The target is a mycothiol-dependent maleylpyruvate isomerase metal-binding domain-containing protein from Actinomycetes, or possibly one domain of it: MASSVPELYGRIAGRFGELIHDCPQDRWEDPSPCPGWTARDVAAHVVSNHRRAVAGLDGSDYSAPGRGEDLARAWGAASGEVGAALRDPGKARALLGEEFGSLPFEEFVRRMACADTLIHGWDLARATGQDEALDPEAVAVATGILLPEDEDIRMPRAFGAKVPSARGADAQTRLLNFLGREV

The starting binder is a 124-residue nanobody: EVQLVESGGRLVRTGGSLRLSCAASGFDFDIGTIGWFRQAPGKEREVVAAIITKNGYTWHADFVKGRFTISRDNAKNTVYLQMNSLKPEDTAVYYCAAADEPIYLYIKAYYKYWGQGTQVTVSS

Co-folded model of the target and the binder:
């Protein structure tokens, strides 16, 4: 049974919030699986993406979280705005600009949550020693989004070369390996 | 406001070396990223190398690995591109660009601030 976008987003965002809340204070500057990023950088990137999506609804600018900004508060505000916009039919169906693929807001959020927020949740969990299990429905959605775009995401970009999956690897591990992560 | 000023571009012979500088003002080196891009006539602007300014993590495009090295001097608010073993195909306008957030280093769309460029010409 397929979740609605608000339901799917709510689970992904809820888990990301738990990872921020439960992060040991001395682990925020630890390296993450994203080369050159600390755990804090991973979280700040996800907050910034959420602020950018909301700004896309009215064409306004956004700011990334500042160095001293409380990420838990910033995440609560940013994810709250995205969640509220998903529940507003006018906003959910609003077409975003070309820089967002000209998608309806709801479809853009579905892709952002499953292909970015979810994966960076794993990065944050790995960096901070927290539970790494991902939402299985979200993993399936992310796989469907990212596999057809293999060449585009590889254009020697953010994700390193694919990591071969072990025989019998589960869907989560195969997705993470596809994205250059060693599990 | 963030301002980026490139310098050091000039004419050099094939096999020569050149060092470009990017002076960044109004930019927080503890948060951001600086990259070098280049644009040859008739071609699209492409990323050459990038650095996370707070920790020095670097990325270099494959076509310059072993020849170009990006580096930083945070005390001087400056990022450098050391260019060795230059080839005629390296001829381009070189741009410094910056982002004030954690970004994927080699994705041009994330760079918000751009310099005016400095011309590098490599003669045969």
């Amino acid at each position: 049974m397929a979740s609605s976008v608000p339901e799917l987003y709510g689970r992904i965002a809820g888990r990301f919030g738990e990872l921020i809340h439960d992060c040991p204070q001395d682990r925020w500057e630890d390296p993450s699986p994203c080369p050159g990023w600390t755990a804090r950088d991973v979280a700040a990137h996800v907050v910034s993406n959420h602020r950018r999506a909301v700004a896309g609804l009215d064409g306004s600018d956004y700011s990334a979280p500042g160095r001293g900004e409380d990420l838990a508060r910033a995440w609560g505000a940013a994810s709250g705005e995205v969640g509220a916009a998903l529940r507003d039919p006018g906003k959910a169906r609003a077409l975003l600009g070309e820089e967002f693929g000209s998608l309806p807001f709801e479809e853009f959020v579905r892709r952002m949550a499953c292909a970015d927020t979810l994966i960076h949740g794993w990065d944050l969990a790995r960096a901070t020693g927290q539970d790494e299990a991902l939402d299985p429905e979200a993993v399936a959605v992310a796989t469907g989004i990212l596999l057809p775009e293999d060449e585009d995401i590889r254009m020697p970009r953010a994700f390193g070369a694919k990591v071969p999956s072990a025989r019998g690897a589960d869907a989560q591990t195969r997705l993470l390996n596809f994205l250059g992560r060693e599990v | 406001e963030v301002q980026l000023v490139e310098s050091g571009g000039r004419l050099v012979r094939t096999g020569g070396s050149l060092r470009l500088s990017c002076a960044a003002s109004g930019f927080d080196f503890d948060i951001g990223t600086i990259g070098w891009f280049r644009q040859a006539p008739g071609k699209e602007r492409e990323v050459v190398a990038a650095i996370i300014t707070k920790n020095g993590y670097t990325w270099h495009a494959d076509f310059v690995k072993g020849r170009f090295t990006i580096s930083r001097d945070n005390a001087k608010n400056t990022v450098y591109l050391q260019m060795n073993s230059l080839k005629p195909e390296d001829t381009a306008v070189y741009y410094c660009a910056a982002a004030d957030e954690p970004i994927y280093l080699y994705i041009k769309a994330y760079y918000k601030y751009w310099g005016q460029g400095t011309q590098v010409t490599v003669s045969s």

The site includes a target loop from P35 to T38 and a helix bearing D41, A44, H45 and S48, along with loops spanning D61 to R67 and M155 to F159. The nanobody's CDR1 lies by target R67, its CDR2 by P35 and G36, and its CDR3 reaches across W37 and H45. Numbering is sequential along each chain, with no antibody scheme, and all mutations are in the binder. Nothing here is measured: every structure and every effect on binding is a model's prediction. Each round starts from the parent sequence, the best design so far.

What happens with I103L, at a CDR3 isoleucine that only grazes target W37?

Predicted binding is greatly reduced, and the variant cannot be placed on the target with confidence. So faint a contact does not explain the loss. Isoleucine branches closer to the backbone than leucine does, which may help hold the loop in shape.

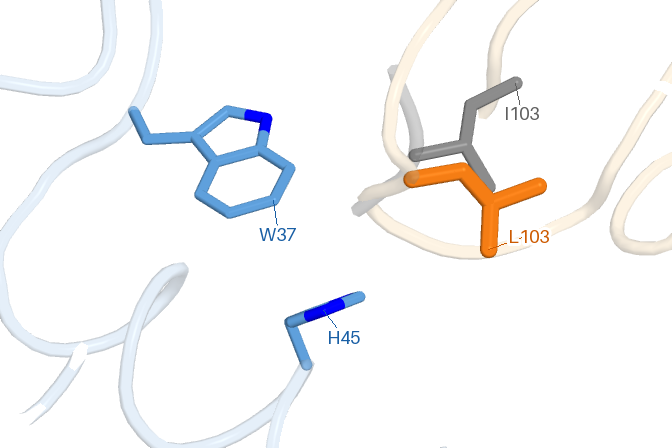
I103L beside target W37 and H45, with the old side chain gray, the new one orange and target residues blue. Dashes in these pictures mark polar contacts in a single prediction; only those that persist from model to model count as bonds in the text.

What about E101W/P102Y, where the glutamate hydrogen-bonds to target S48 and Y62 and touches A64, while the proline rests against W37, D41 and A44 and bonds through its backbone to H45?

This pair is predicted to bind far worse, with no dependable structure to inspect. Adjacent large aromatics may be too bulky here, though neither can be blamed alone.

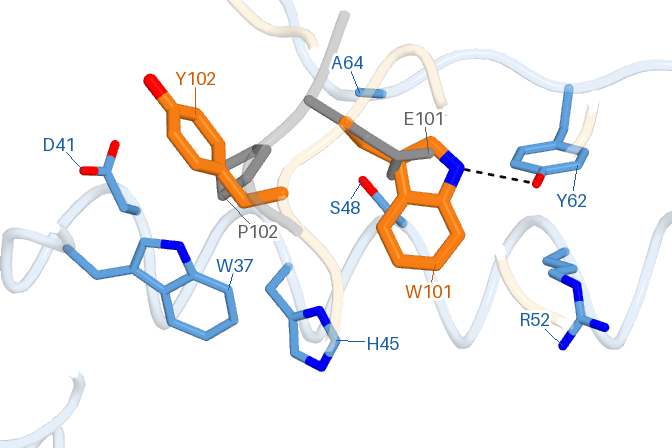
E101W/P102Y among target W37, D41, H45, S48 and Y62.

Does I31T matter, given that this CDR1 isoleucine leans on target G66 and R67?

Predicted binding is essentially unchanged, so the parent sequence stays. Threonine keeps the R67 contact but not G66. Elsewhere, binder Y106 loses its contact with target P156 and its bond to the F159 backbone, which suggests these interactions are dispensable.

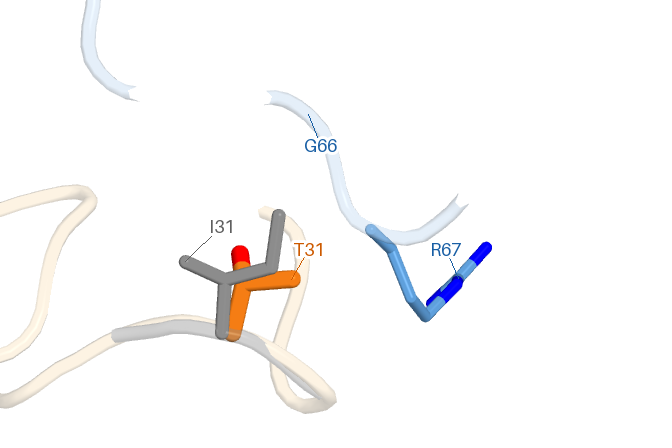
I31T next to target G66 and R67.

How does D30T/P102Y fare, replacing an aspartate salt-bridged to target R67 and the proline nestled against W37, D41 and A44?

It is predicted to bind worse. Binder Y102 keeps the proline's contacts and adds a hydrogen bond to target D41, but T30 hardly reaches R67, and binder Y106 loses its bonds to the R157 and F159 backbone. The missing salt bridge or strain from the bulky ring could outweigh the new bond.

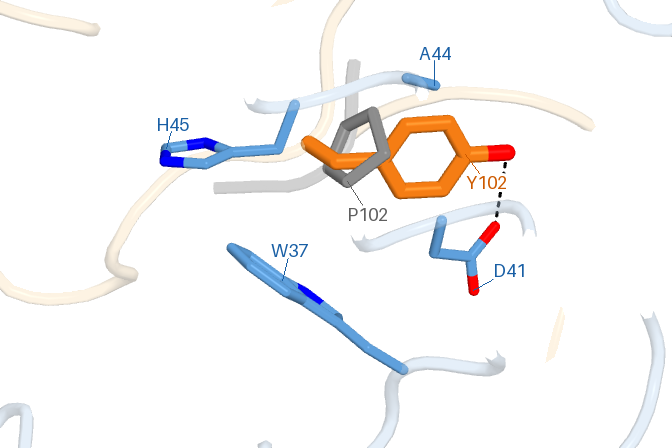
P102Y with target W37, D41, A44 and H45.

What comes of D30Y/K112R, which changes that same partner of target R67 and a CDR3 lysine that just brushes target Y62?

Predicted binding is improved, and both mutations enter the parent sequence. Binder Y30 lies against target R67 and hydrogen-bonds to E29, while R112 forms a salt bridge with target D61 and a hydrogen bond to the Y62 backbone. Arginine's broad, charged tip suits such double duty, but either mutation could supply the gain. It comes even though binder Y106 lets go of the R157 and F159 backbone.

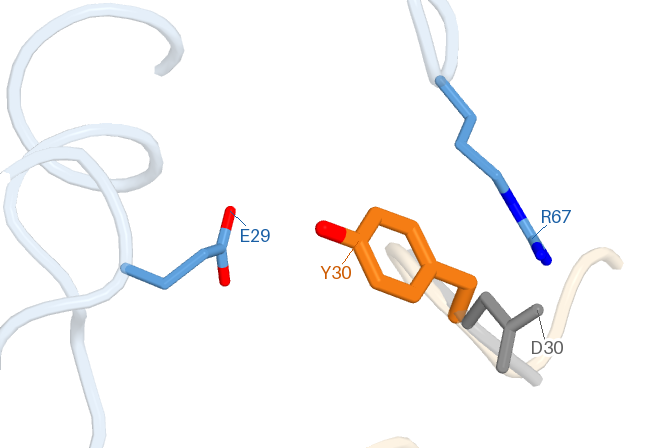
D30Y near target E29 and R67.

And Y106F/R112S, when the tyrosine now contacts target M155 and R157 and the arginine holds D61 and Y62?

Predicted binding drops sharply. Binder F106 still meets target R157 and also touches A158, but S112 makes no lasting contact, and binder Y104 slips off A158. Serine is short and uncharged, so the lost salt bridge is a likely cause, although removing the tyrosine hydroxyl may contribute.

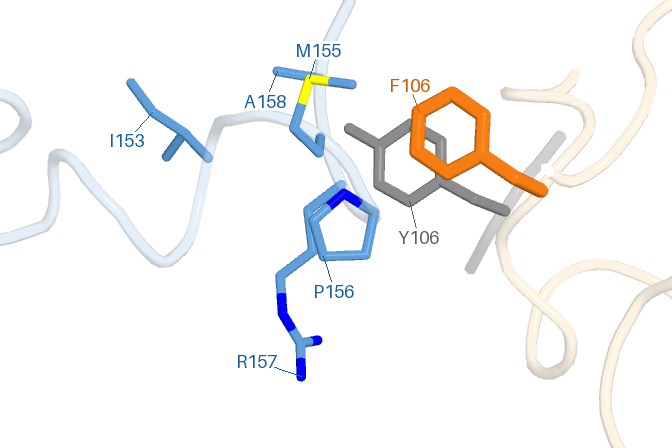
Y106F beside target M155, P156, R157 and A158.

What does D28P/Y106R do, exchanging an aspartate paired with target R67 and the tyrosine beside M155 and R157?

The variant is predicted to bind much worse, and its placement is uncertain. Proline cannot form the salt bridge and restricts the CDR1 backbone, while arginine would bring positive charge near target R157. Either could be responsible.

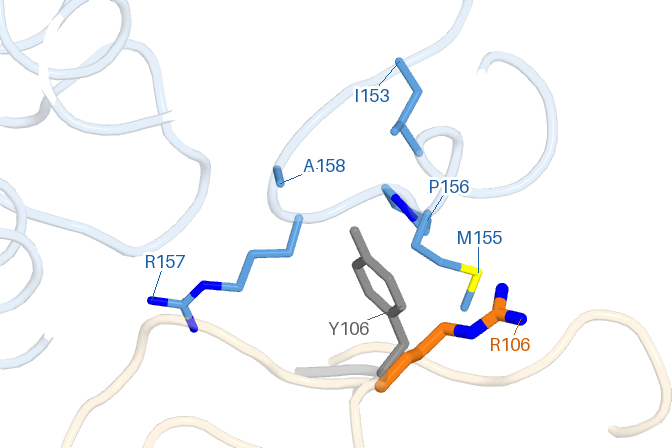
Y106R laid onto the parent's pose, near target M155, P156, R157 and A158.

What follows from P102V/Y104P, where the proline sits against target W37, D41 and A44, and the tyrosine touches W37, H45, H120 and A158 and hydrogen-bonds to D116 and H120?

The pair is predicted to bind better and is carried forward. V102 contacts target W37 and D41, P104 contacts W37 and H45, and binder Y110 now meets H45 too. The tyrosine's hydrogen bonds vanish, as do those from binder position 102 to H45, Y30 to E29 and E101 to Y62. The contacts alone do not explain the gain; moving the proline may give CDR3 a better-fitting shape.

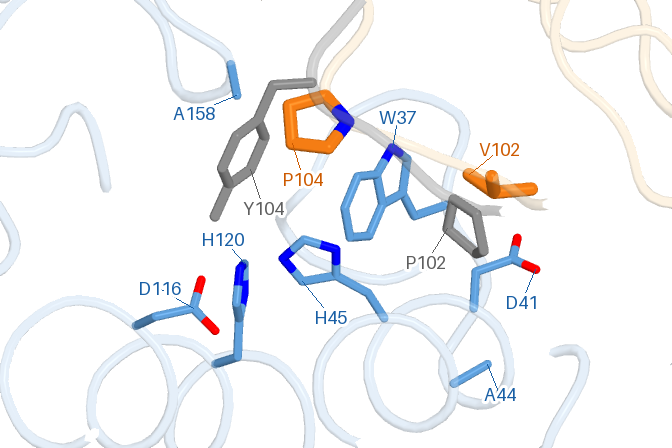
P102V/Y104P among target W37, D41, H45, D116 and H120.

Does Y30W make a difference, where the tyrosine lies along target R67?

Predicted binding stays about level, and the parent sequence keeps Y30. Tryptophan rests on R67 as well, so either flat ring seems an adequate partner for the arginine.

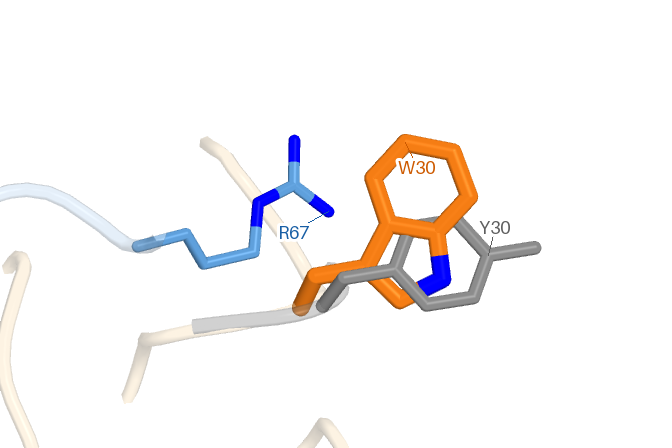
Y30W against target R67.

What is the effect of I31Y/R112H, with the isoleucine touching target R67 and the arginine bound to D61 and the Y62 backbone?

There is a large reduction in predicted binding. Y31 touches and hydrogen-bonds to target R67, but binder Y30 loses its place there. H112 bonds to target Y62 without bridging to D61. Histidine is shorter than arginine and mostly neutral, which again points to the salt bridge, though crowding in CDR1 may share the blame.

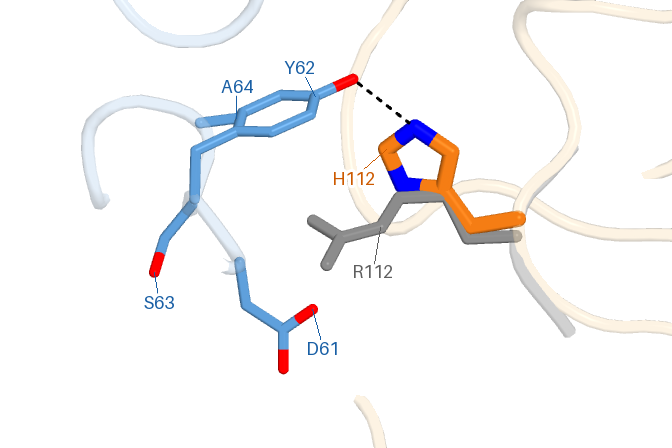
R112H beside target D61, Y62, S63 and A64.

How about Y30K/I31R, at two residues that both rest against target R67?

This round is predicted to bind far worse. Both new side chains still reach R67, and R31 hydrogen-bonds to the target P65 backbone. However, K30 puts its positive charge close to that of R67, so repulsion is a plausible cause.

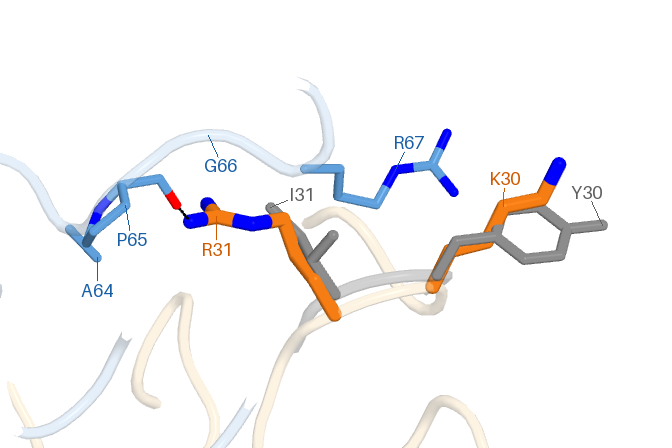
Y30K/I31R with target A64, P65, G66 and R67.

What does E101H bring, now that the glutamate hydrogen-bonds to target S48 and touches A64?

Predicted binding is improved, and H101 joins the parent sequence. It hydrogen-bonds to target H45 and fits against H45, S48 and A64. Its binder neighbour D100 also gains contact with A64 and a bond to that residue's backbone. This mutation earns the credit alone, probably because a compact polar ring can both fill the space and hydrogen-bond.

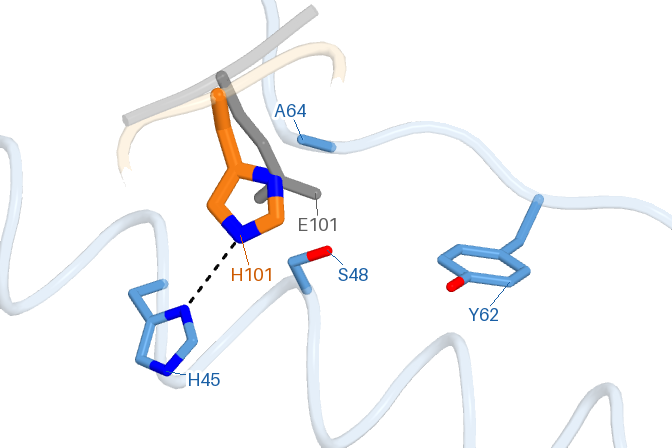
E101H among target H45, S48, Y62 and A64.

Where does D100Q/Y106Q lead, given that the aspartate holds target A64 and the tyrosine now lies along P156, R157 and A158, bonding to the A158 and F159 backbone?

Predicted binding is reduced. Q100 only skims target A64, Q106 scarcely meets R157 and A158, and binder H101 loses its bond to H45. The short aspartate may help position H101, but this round cannot separate the two mutations.

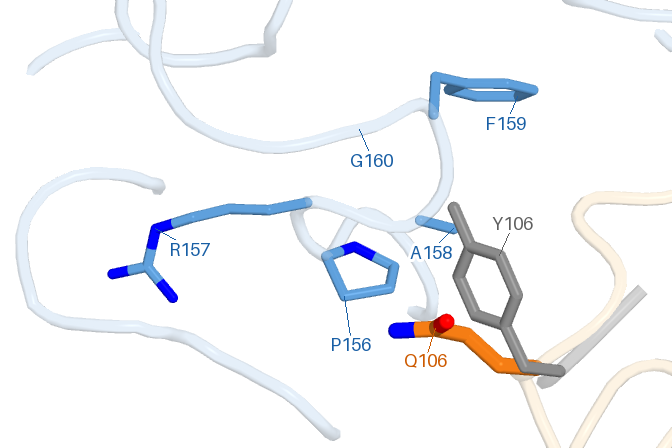
Y106Q near target P156, R157, A158 and F159.

What of I34M/Y106N, combining a CDR1 isoleucine that has no persistent target contact with that same tyrosine on the P156 to F159 loop?

It is predicted to bind better, and both mutations are kept. M34 stays off the target, and N106 merely brushes target M155, so the contacts offer no explanation. Methionine might adjust the nanobody's internal packing. The tyrosine's bonds evidently are not essential in this setting, which hints that the partner mutations mattered in earlier rounds involving position 106.

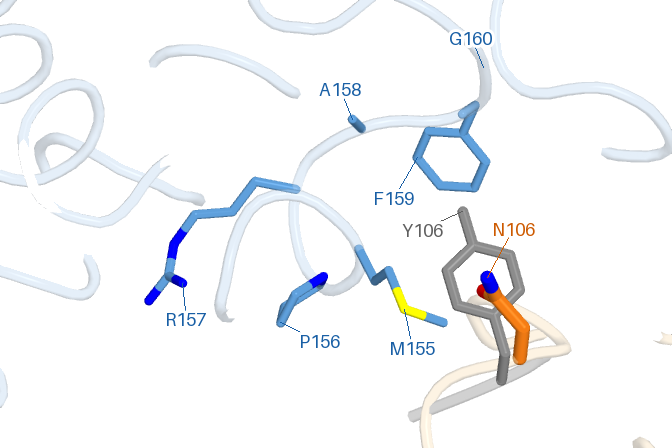
Y106N beside the target loop from M155 to G160.

How does Y57W/P104F turn out, where the CDR2 tyrosine covers target P35 and G36 and the proline now touches W37 and F159?

Predicted binding is greatly reduced, and no reliable complex emerges. Tryptophan may fit poorly against the target loop, or phenylalanine may undo a CDR3 shape set by proline. Size alone is a weak explanation at 104, since tyrosine fits there in the starting design.

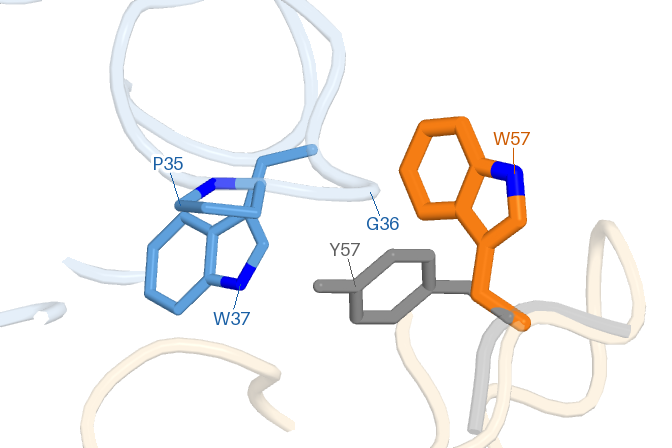
Y57W laid onto the parent's pose, by target P35, G36 and W37.

What happens under D100S/V102K, with the aspartate bonded to the target A64 backbone and the valine against W37 and D41?

Much worse binding is predicted, and the binder's position is unresolved. Lysine might seem a match for target D41, but a long charged chain may sit badly beside W37. Serine may also be too short to keep the A64 bond.

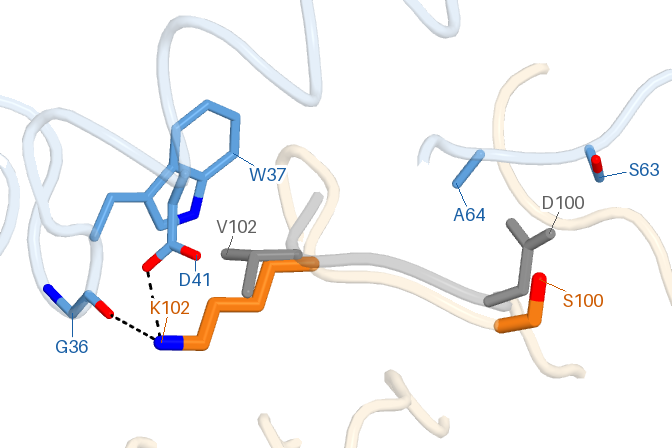
D100S/V102K with target G36, W37, D41, S63 and A64.

And D28E/I52H, where the aspartate forms a salt bridge with target R67 and the CDR2 isoleucine sits on G36?

Predicted binding falls steeply. E28 keeps the charge but has no stable target contact, and H52 only grazes target P35, G36 and W37. Binder I31 loses R67, while Y110 picks up target N49. The salt bridge may depend on side-chain length, and a polar ring may cover G36 less well than isoleucine does.

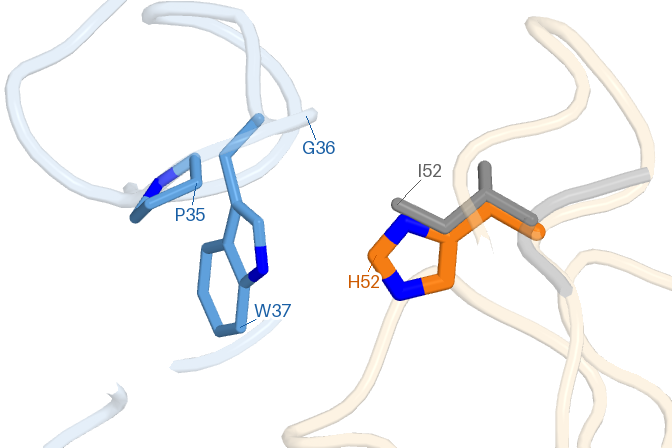
I52H next to target P35, G36 and W37.

What results from I107N/R112K, where the isoleucine contacts target M155 and P156 and the arginine engages D61 and Y62?

Predicted binding is about unchanged, so the parent sequence stands. K112 reproduces the D61 salt bridge, the Y62 backbone bond and the Y62 contact, while N107 makes only glancing contact with target M155. Lysine can apparently do arginine's job in this background, although it does not in the starting design, and the isoleucine's contacts seem to add little.

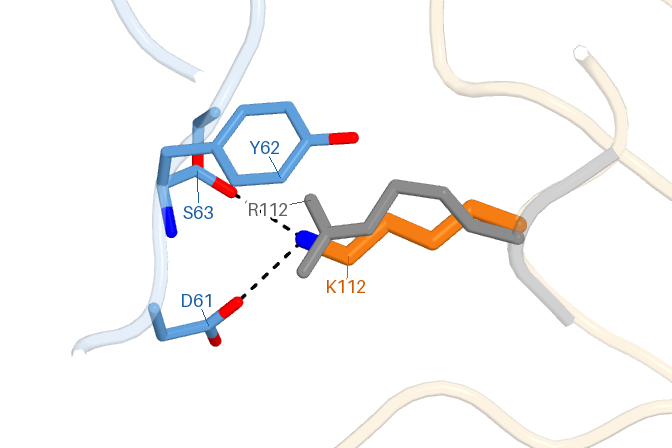
R112K beside target D61, Y62 and S63.

Which design is best overall?

It carries D30Y/I34M/E101H/P102V/Y104P/Y106N/K112R, has a confidently modelled interface, and is predicted to bind far better than the start: EVQLVESGGRLVRTGGSLRLSCAASGFDFYIGTMGWFRQAPGKEREVVAAIITKNGYTWHADFVKGRFTISRDNAKNTVYLQMNSLKPEDTAVYYCAAADHVIPLNIKAYYRYWGQGTQVTVSS

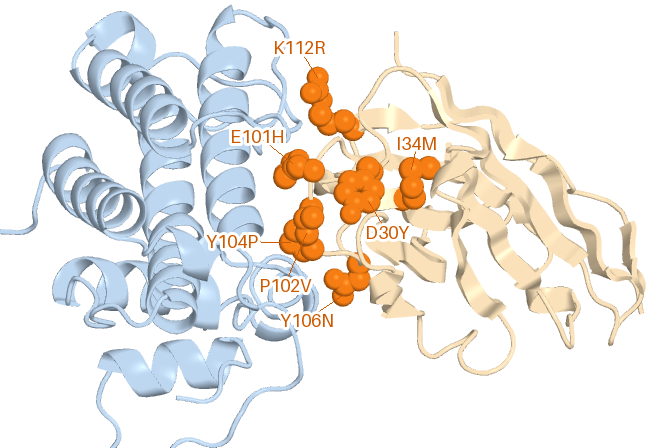
The final complex, with the target pale blue, the binder pale orange and side chains that differ from the start as orange spheres.

What does this target want from a binder?

At the centre, the predictions favor compact CDR3 residues: D100 on the target A64 backbone, H101 against H45 and S48, and V102 and P104 around W37, with binder Y110 beside H45. They favor keeping isoleucine at 103 despite its slight contact, and a long positive side chain at 112 to pair with target D61.

Around target R67, they favor aspartate at binder position 28, an aromatic ring at 30, and isoleucine or threonine at 31. In CDR2, the best design keeps I52, N55 and Y57 on the target's G36 loop and K54 paired with D41. Contacts from binder positions 106 and 107 appear less necessary.

The predictions disfavor positive charge facing target R67, short or neutral residues at binder position 112, tryptophan at 101, tyrosine or lysine at 102, and the replacements tried at 28, 52, 57 and 100. These warnings come from paired mutations, so each is an inference about the individual position.